The target is a muconolactone isomerase domain-containing protein.

Target sequence: MKYLVTGHQVIPGAGHTDQVNYLRAAKAWVKRHKEAGQLEAVYSFTDGGGVFIMNVSSHEELMKLLLTFPLSPLTQWSVRPMIDFVESADIIINTLKNFA

Starting minibinder sequence: SFLDFPDRYRFQTLGTLREAYLTKDGRIGTREYPLSSPEAKAALASEALREKLRRILRLFQFQLRYFESKGDAYKEELRGAKLNVAAYERALAQ

All structures and effects on binding described here were computed, not measured.

## Design 1: R79P and G80D

Together, R79P and G80D seemed to leave predicted affinity intact. In the binder's third helix, proline removed an arginine that had sat near the like charge of target R24. Where G80 had only grazed target A25, aspartate lay against target W29 and T68, formed a salt bridge with R32 and hydrogen-bonded to H33. The binder docked differently, however, and proline tends to strain a helix, so costs may have offset gains. The starting design remained the incumbent.

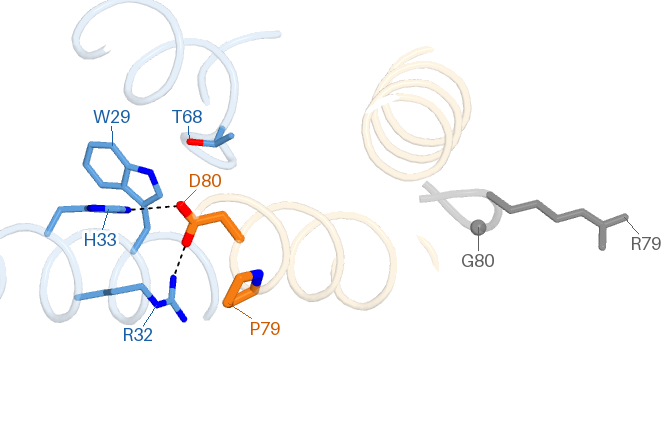
G80D and R79P near target W29, R32, H33 and T68, with the old binder superposed on the new pose, old side chains gray, new ones orange and target residues blue. Only one of the repeated predictions is pictured each time, with dashes for its possible hydrogen bonds; some don't hold up in repeat predictions, and the text doesn't count them.

## Design 2: F5M and D7V

With F5M and D7V in place, the binder was predicted to match the incumbent. Both positions lay in its N-terminal loop, and neither held a steady target contact before or after. A shift in pose cost binder Y66 its hydrogen bond to target K64 but also separated binder K70 from that lysine, perhaps an even trade. Neither edit was kept.

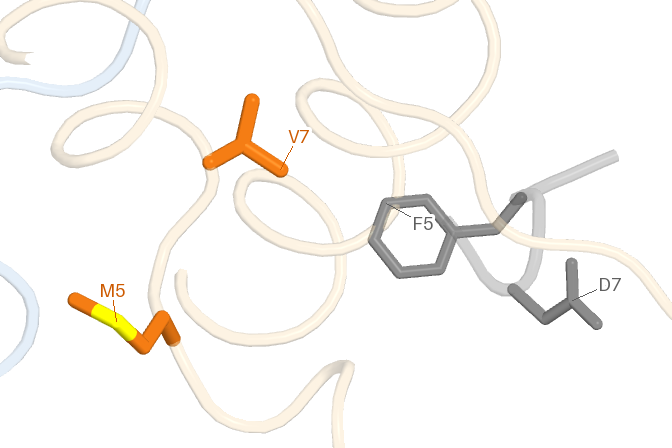
F5M and D7V, with the old binder superposed on the new pose and no target residue near enough to draw.

## Design 3: S1N

S1N kept modelled affinity essentially unchanged. Serine at the binder's N-terminus only brushed target Q76, and asparagine, also small and polar, did the same. The binder shifted and its K70 again moved away from target K64, without evident benefit. The edit was dropped.

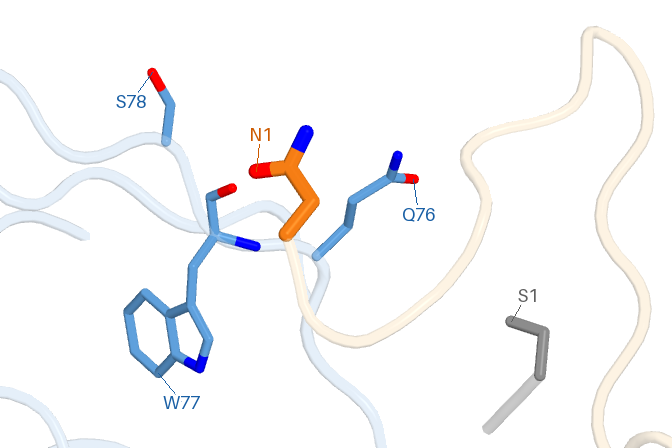
S1N beside target Q76, W77 and S78, with the old binder overlaid on the new pose.

## Design 4: K52Q and L59Q

K52Q and L59Q pushed predicted binding upward. Both sat in the binder's second helix, where position 52 had no steady contact either way and Q59 rested on target P73 as leucine had. The visible changes came from a shifted pose: binder T13 met and hydrogen-bonded to target D18, binder R18 bonded to the backbone of target G13, and binder Y66 and K70 withdrew from target K64. The new polar contacts plausibly helped, though neither edit could be credited separately. This design became the incumbent.

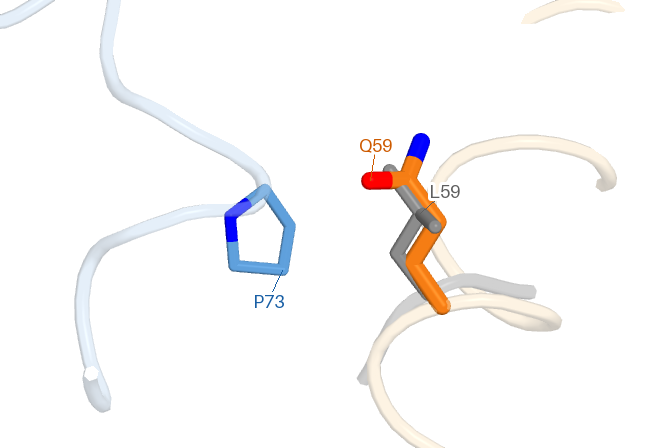
L59Q next to target P73.

## Design 5: F11I

In silico, the F11I variant's affinity declined relative to the incumbent. In the binder's first strand, phenylalanine had only skimmed target D18, whereas isoleucine settled against target P12. But the pose moved, and binder T13 lost its hold on target D18, as did binder R18 on the backbone of target G13. The local packing apparently did not repay those losses, and the incumbent stood.

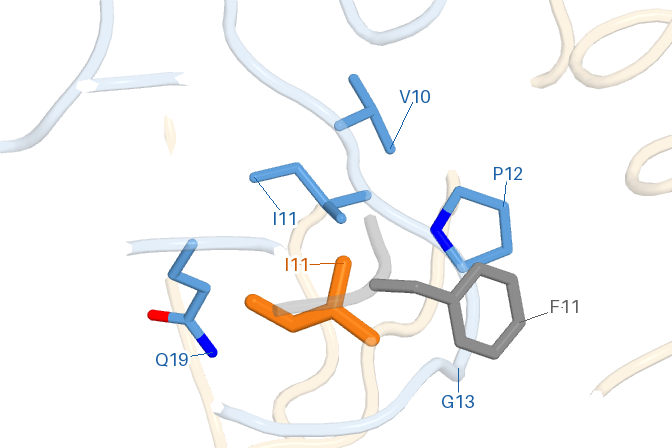
F11I among target V10, I11, P12, G13 and Q19, with the old binder superposed on the new pose.

## Design 6: D7L and R8A

After D7L and R8A, computed binding was reduced. Both charged loop residues had lightly touched target I11 and P12; L7 found no steady partner, while A8 leaned on target V10. In the shifted pose, binder R10 reached target I11 and binder Y66 regained target K64. However, binder T13 no longer packed against target D18, and binder R18 lost its bond to target G13, which may have mattered more. Both edits were discarded.

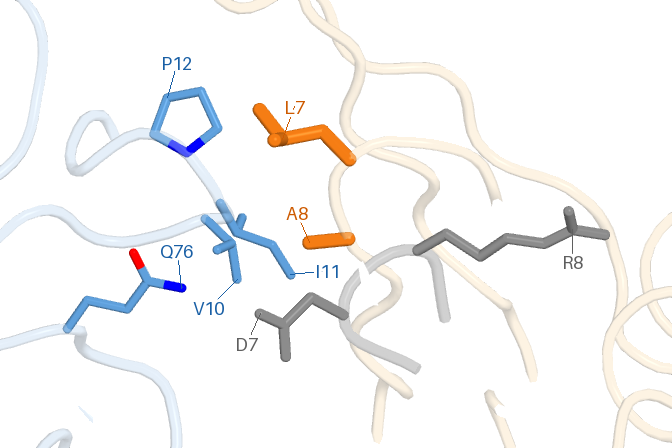
R8A and D7L with target V10, I11, P12 and Q76.

## Design 7: A73Y and L83Y

A73Y and L83Y appeared to leave predicted affinity where it was. Binder loop residue 73 kept its backbone hydrogen bond to target R32, and the new ring lay against that arginine. In the third helix, Y83 retained leucine's contact with target N21 and added packing and a hydrogen bond with target D18. Binder Y74 and N84 also gained hydrogen bonds, to target H33 and N21 respectively. The contacts did not explain the lack of benefit, and neither edit was retained.

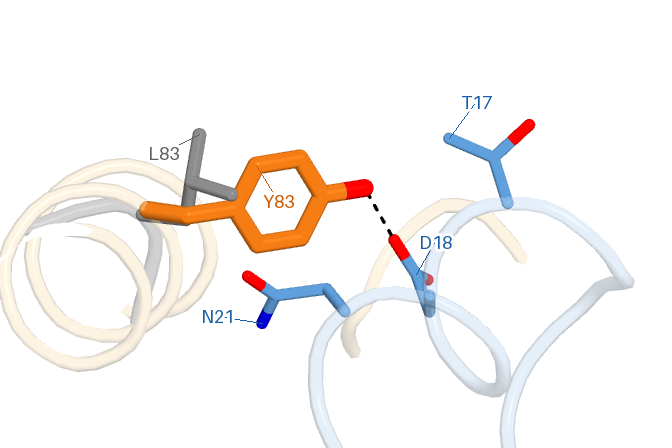
L83Y beside target T17, D18 and N21.

## Design 8: Y9T and G80F

With Y9T and G80F, the binder was predicted to outbind the incumbent. G80, in the third helix, had made no steady contact. Phenylalanine reached target N21, Y22 and A25 on a helix and P70 and L71 on a loop, a largely nonpolar surface suited to an aromatic ring. In the first strand, T9 gave up tyrosine's faint touch on target P12.

Binder F11 and T30 gained packing with target V10 and P12 respectively. Binder T13 and E77 lost hydrogen bonds to target D18 and the W29 backbone, and binder N84 left target Y22. Burial of the ring was a plausible explanation, although the paired edits left that unproven. Both were carried forward.

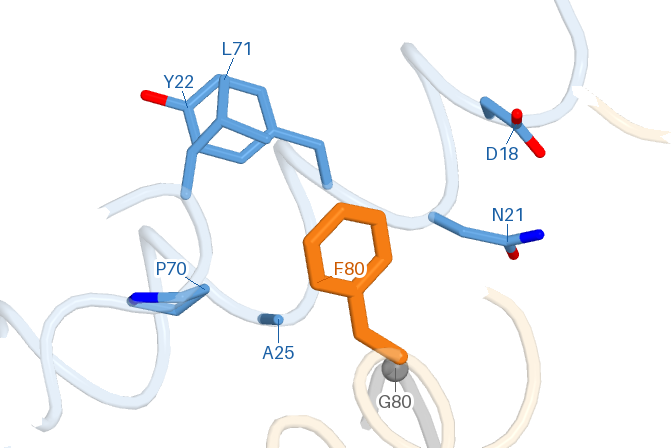
G80F among target D18, N21, Y22, A25, P70 and L71.

## Design 9: T13Y

T13Y made little difference to modelled affinity. This binder loop residue had rested on target D18, and as tyrosine it lay against target I11, L71 and L74 instead. Binder F62 also picked up target L67. Those aliphatic partners suit a ring, but exchanging one patch for another seemed to yield no net gain. Threonine stayed.

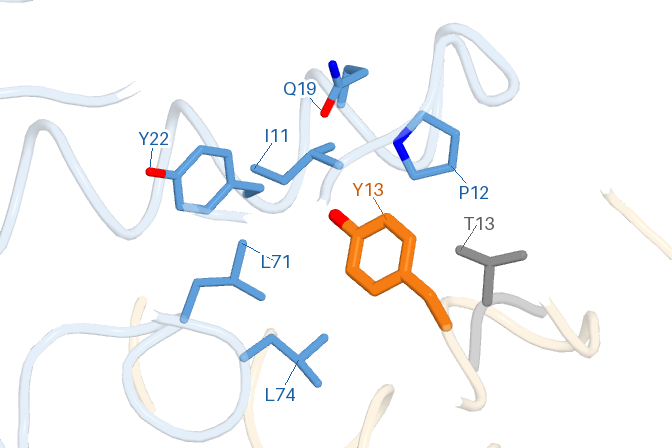
T13Y with target I11, P12, Q19, Y22, L71 and L74, the old binder overlaid on the new pose.

## Design 10: R18W and Y66L

R18W and Y66L pushed predicted binding downward. In the binder's second strand, arginine had been only grazing target I11 and P12, and tryptophan lay against target G13. In the second helix, the shorter L66 scarcely reached target T68, where tyrosine had packed. Binder T13 recovered its hydrogen bond to target D18, but binder F11 lost target L74. Either edit could have been responsible, and neither was kept.

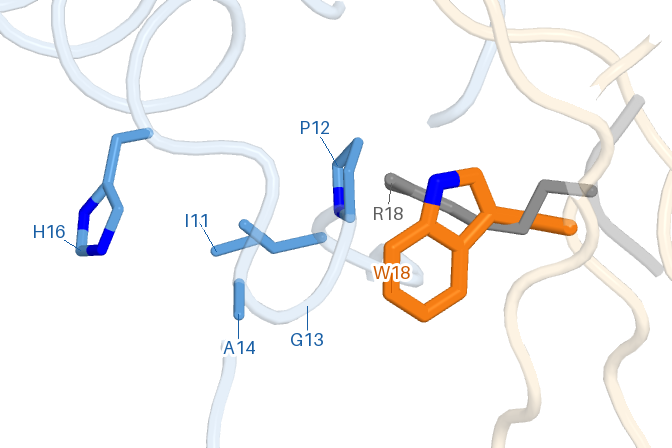
R18W near target I11, P12, G13, A14 and H16.

## Design 11: F11I and T30F

The computed affinity of the F11I and T30F variant improved over the incumbent. Oddly, both positions lost contact. Binder F11 had lain against target V10, I11 and L74, whereas isoleucine had no steady partner. In the third strand, F30 only brushed target V10, where threonine had rested on target P12.

The gain may have been indirect: binder R10 formed a salt bridge with target D18 and leaned on target L74, while the backbone of binder T13 bonded to target D18. F11I alone had fared worse in an earlier incumbent, so either its effect depended on context or T30F outweighed it. The pair joined the incumbent.

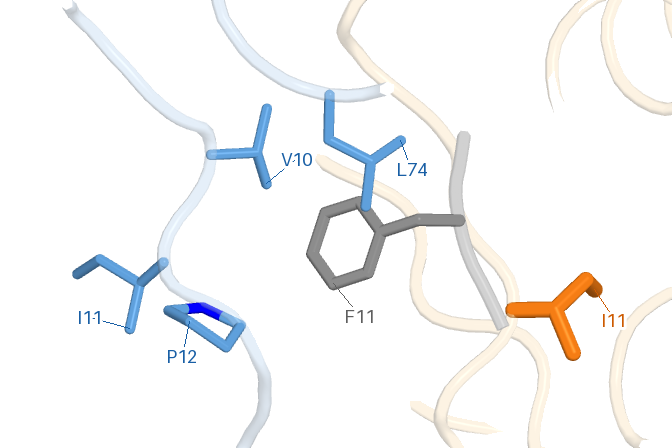
F11I with target V10, I11, P12 and L74.

## Design 12: R18H

Predicted binding after R18H was reduced. Arginine had been hydrogen-bonded to the backbone of target G13, and the shorter histidine sat against target I11 and A14 instead. Binder I11 gained target V10, I11 and L74, but binder R10 lost target D18 and L74, and binder T13 lost its backbone bond to target D18. Nonpolar contact appeared a poor substitute for this polar network, so arginine stayed.

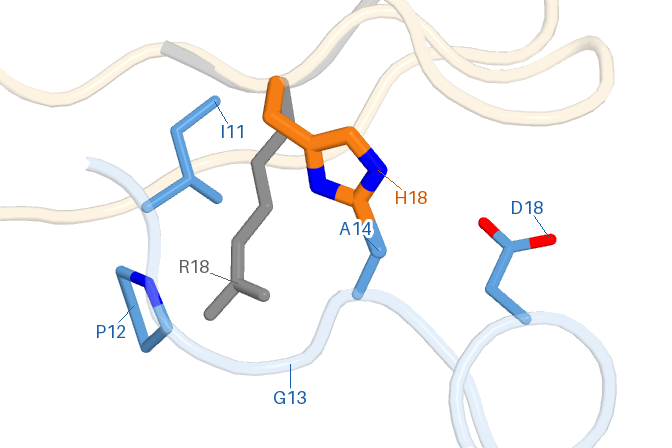
R18H beside target I11, P12, G13, A14 and D18.

## Design 13: T9Y

T9Y seemed to enhance predicted affinity. Threonine had made no steady contact, and the restored tyrosine only skimmed target I11, so it probably acted through its neighbours in the first strand. Binder R10 exchanged its salt bridge with target D18 for hydrogen bonds to target Q9 and the I11 backbone. Binder Q12 bonded to the backbone of target G15, although binder F62 loosened from target L67. The edit was kept, and it suggested that G80F had supplied the gain in design 8.

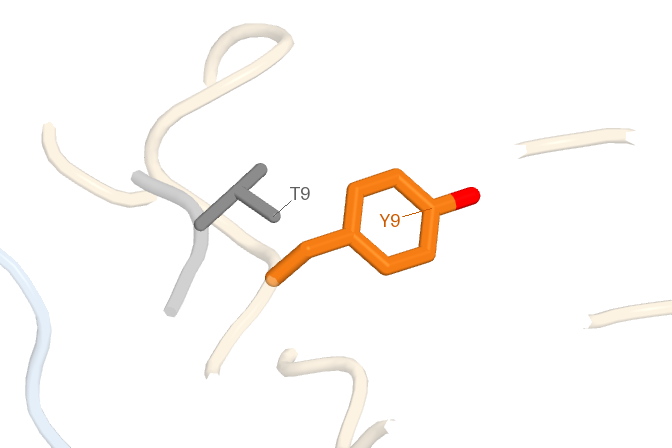
T9Y, with no target residue close enough to draw.

## Design 14: Q52Y and F62Y

With Q52Y and F62Y in its second helix, the binder matched the incumbent in modelled affinity. Q52 had grazed target I11, and Y52 added only glancing contacts with target V10 and L74. Y62 sat more firmly on target L67 than phenylalanine had, but binder R10 lost its bond to the target I11 backbone. These small changes may have cancelled, and neither edit was kept.

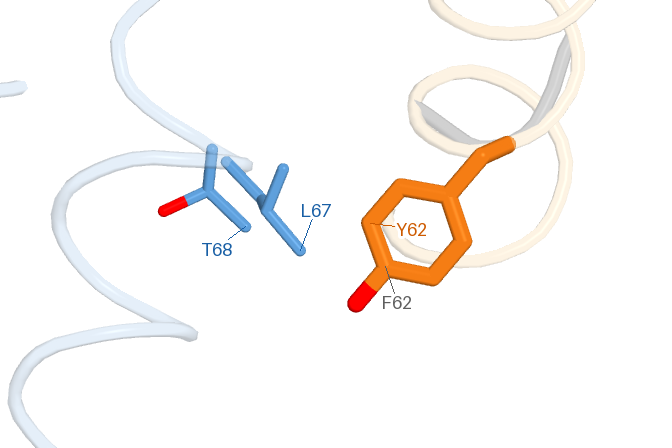
F62Y next to target L67 and T68.

## Design 15: Q59L and F80G

Q59L and F80G lowered predicted affinity sharply. Binder residue 59 rested on target P73 either way, but glycine at 80 gave up all the ring's contacts with target N21, Y22, A25, P70 and L71. The pose shifted, binder F2 moved from target P12 to L67, and binder R10 lost its bonds to target Q9 and I11. The missing ring was the likelier cause, consistent with design 8, though it was not tested alone. The incumbent stood.

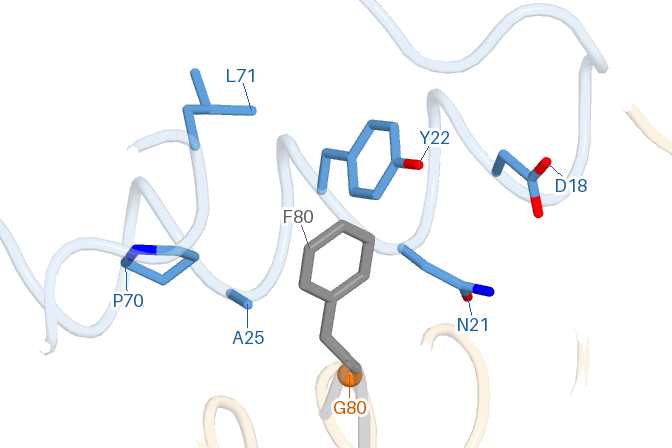
F80G among target D18, N21, Y22, A25, P70 and L71.

## Design 16: R18V and F30Y

R18V and F30Y pushed computed binding downward. Arginine had lain along target G13 and A14 and bonded to the G13 backbone; valine, short and without a side-chain donor, merely brushed target I11. The ring at binder position 30 moved from target G13 to I11 and P12. Binder F2 lost target P12, and binder R10 its bond to target Q9. This fitted a preference for arginine at 18, without excluding a cost from F30Y. Both edits were dropped.

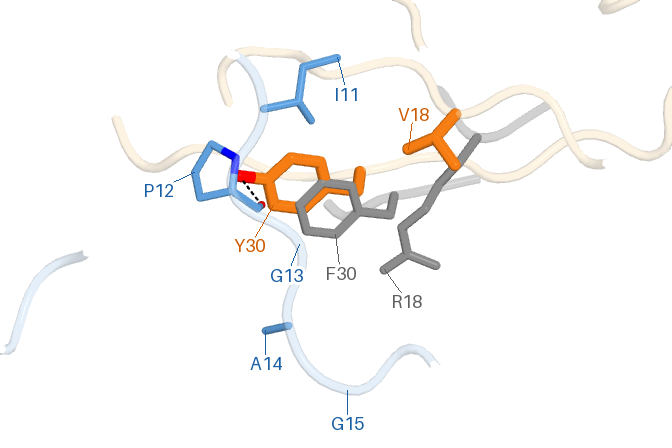
F30Y and R18V along target I11, P12, G13, A14 and G15.

## Design 17: E77Y and L83F

In silico, the E77Y and L83F variant's affinity fell far below the incumbent's. In the binder's third helix, E77 had lain against target W29 and paired with the positive charge of target R32. Neutral tyrosine turned to target A25 and P70 instead, while F83 lost leucine's contact with target N21. Binder R10 also lost its bonds to target Q9 and I11, and binder Q12 left target D18. The broken salt bridge may have contributed, but the edits could not be separated. Neither was kept.

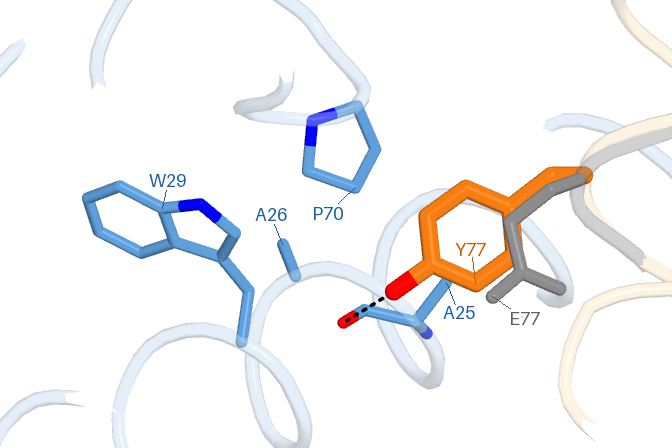
E77Y near target A25, A26, W29 and P70, with the old binder superposed on the new pose.

## The best design

Design 13 ranked highest, differing from the start by F11I, T30F, K52Q, L59Q and G80F. Its predicted binding was far better than the starting design's, and its interface was modelled with confidence.

Final sequence: SFLDFPDRYRIQTLGTLREAYLTKDGRIGFREYPLSSPEAKAALASEALREQLRRILRQFQFQLRYFESKGDAYKEELRFAKLNVAAYERALAQ

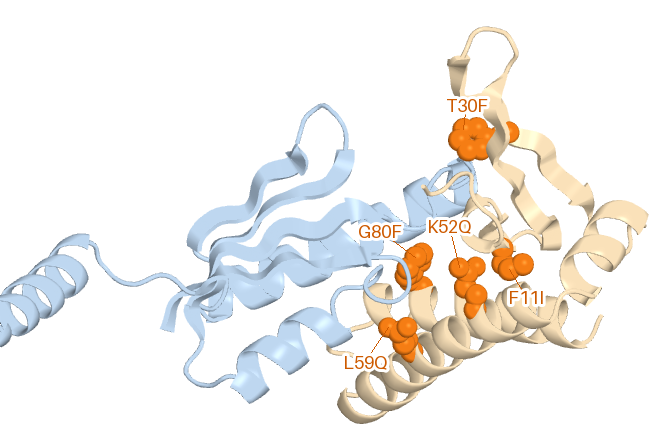
The whole final complex, with the target pale blue, the binder pale orange and side chains that differ from the start as orange spheres.

## What the target wants

The predictions favored a large hydrophobic ring at binder position 80, bridging target N21, Y22 and A25 to P70 and L71. Nearby, the best design kept an acidic E77 opposite target R32 and an aliphatic L83 on target N21. Its second helix covered target T68, P73 and L74 with mostly nonpolar side chains, including I56, F60, Y66 and F67, while binder Q63 bonded to the backbone of target L67 and F69. Of those second-helix residues, only Y66 was varied.

Along the target's Q9 to D18 stretch, the predictions favored hydrogen-bonding groups: long donors at binder R10, Q12 and R18 for the target backbone, and T13 for target D18. Tyrosine was preferred to threonine at binder position 9 despite little direct contact.

The predictions argued against replacing binder R18, and against the paired edits that removed F80 or E77. They also gave no reason to add bulk for its own sake, since designs with tyrosine at binder positions 13, 52, 62, 73 or 83 gained contacts without gaining predicted affinity.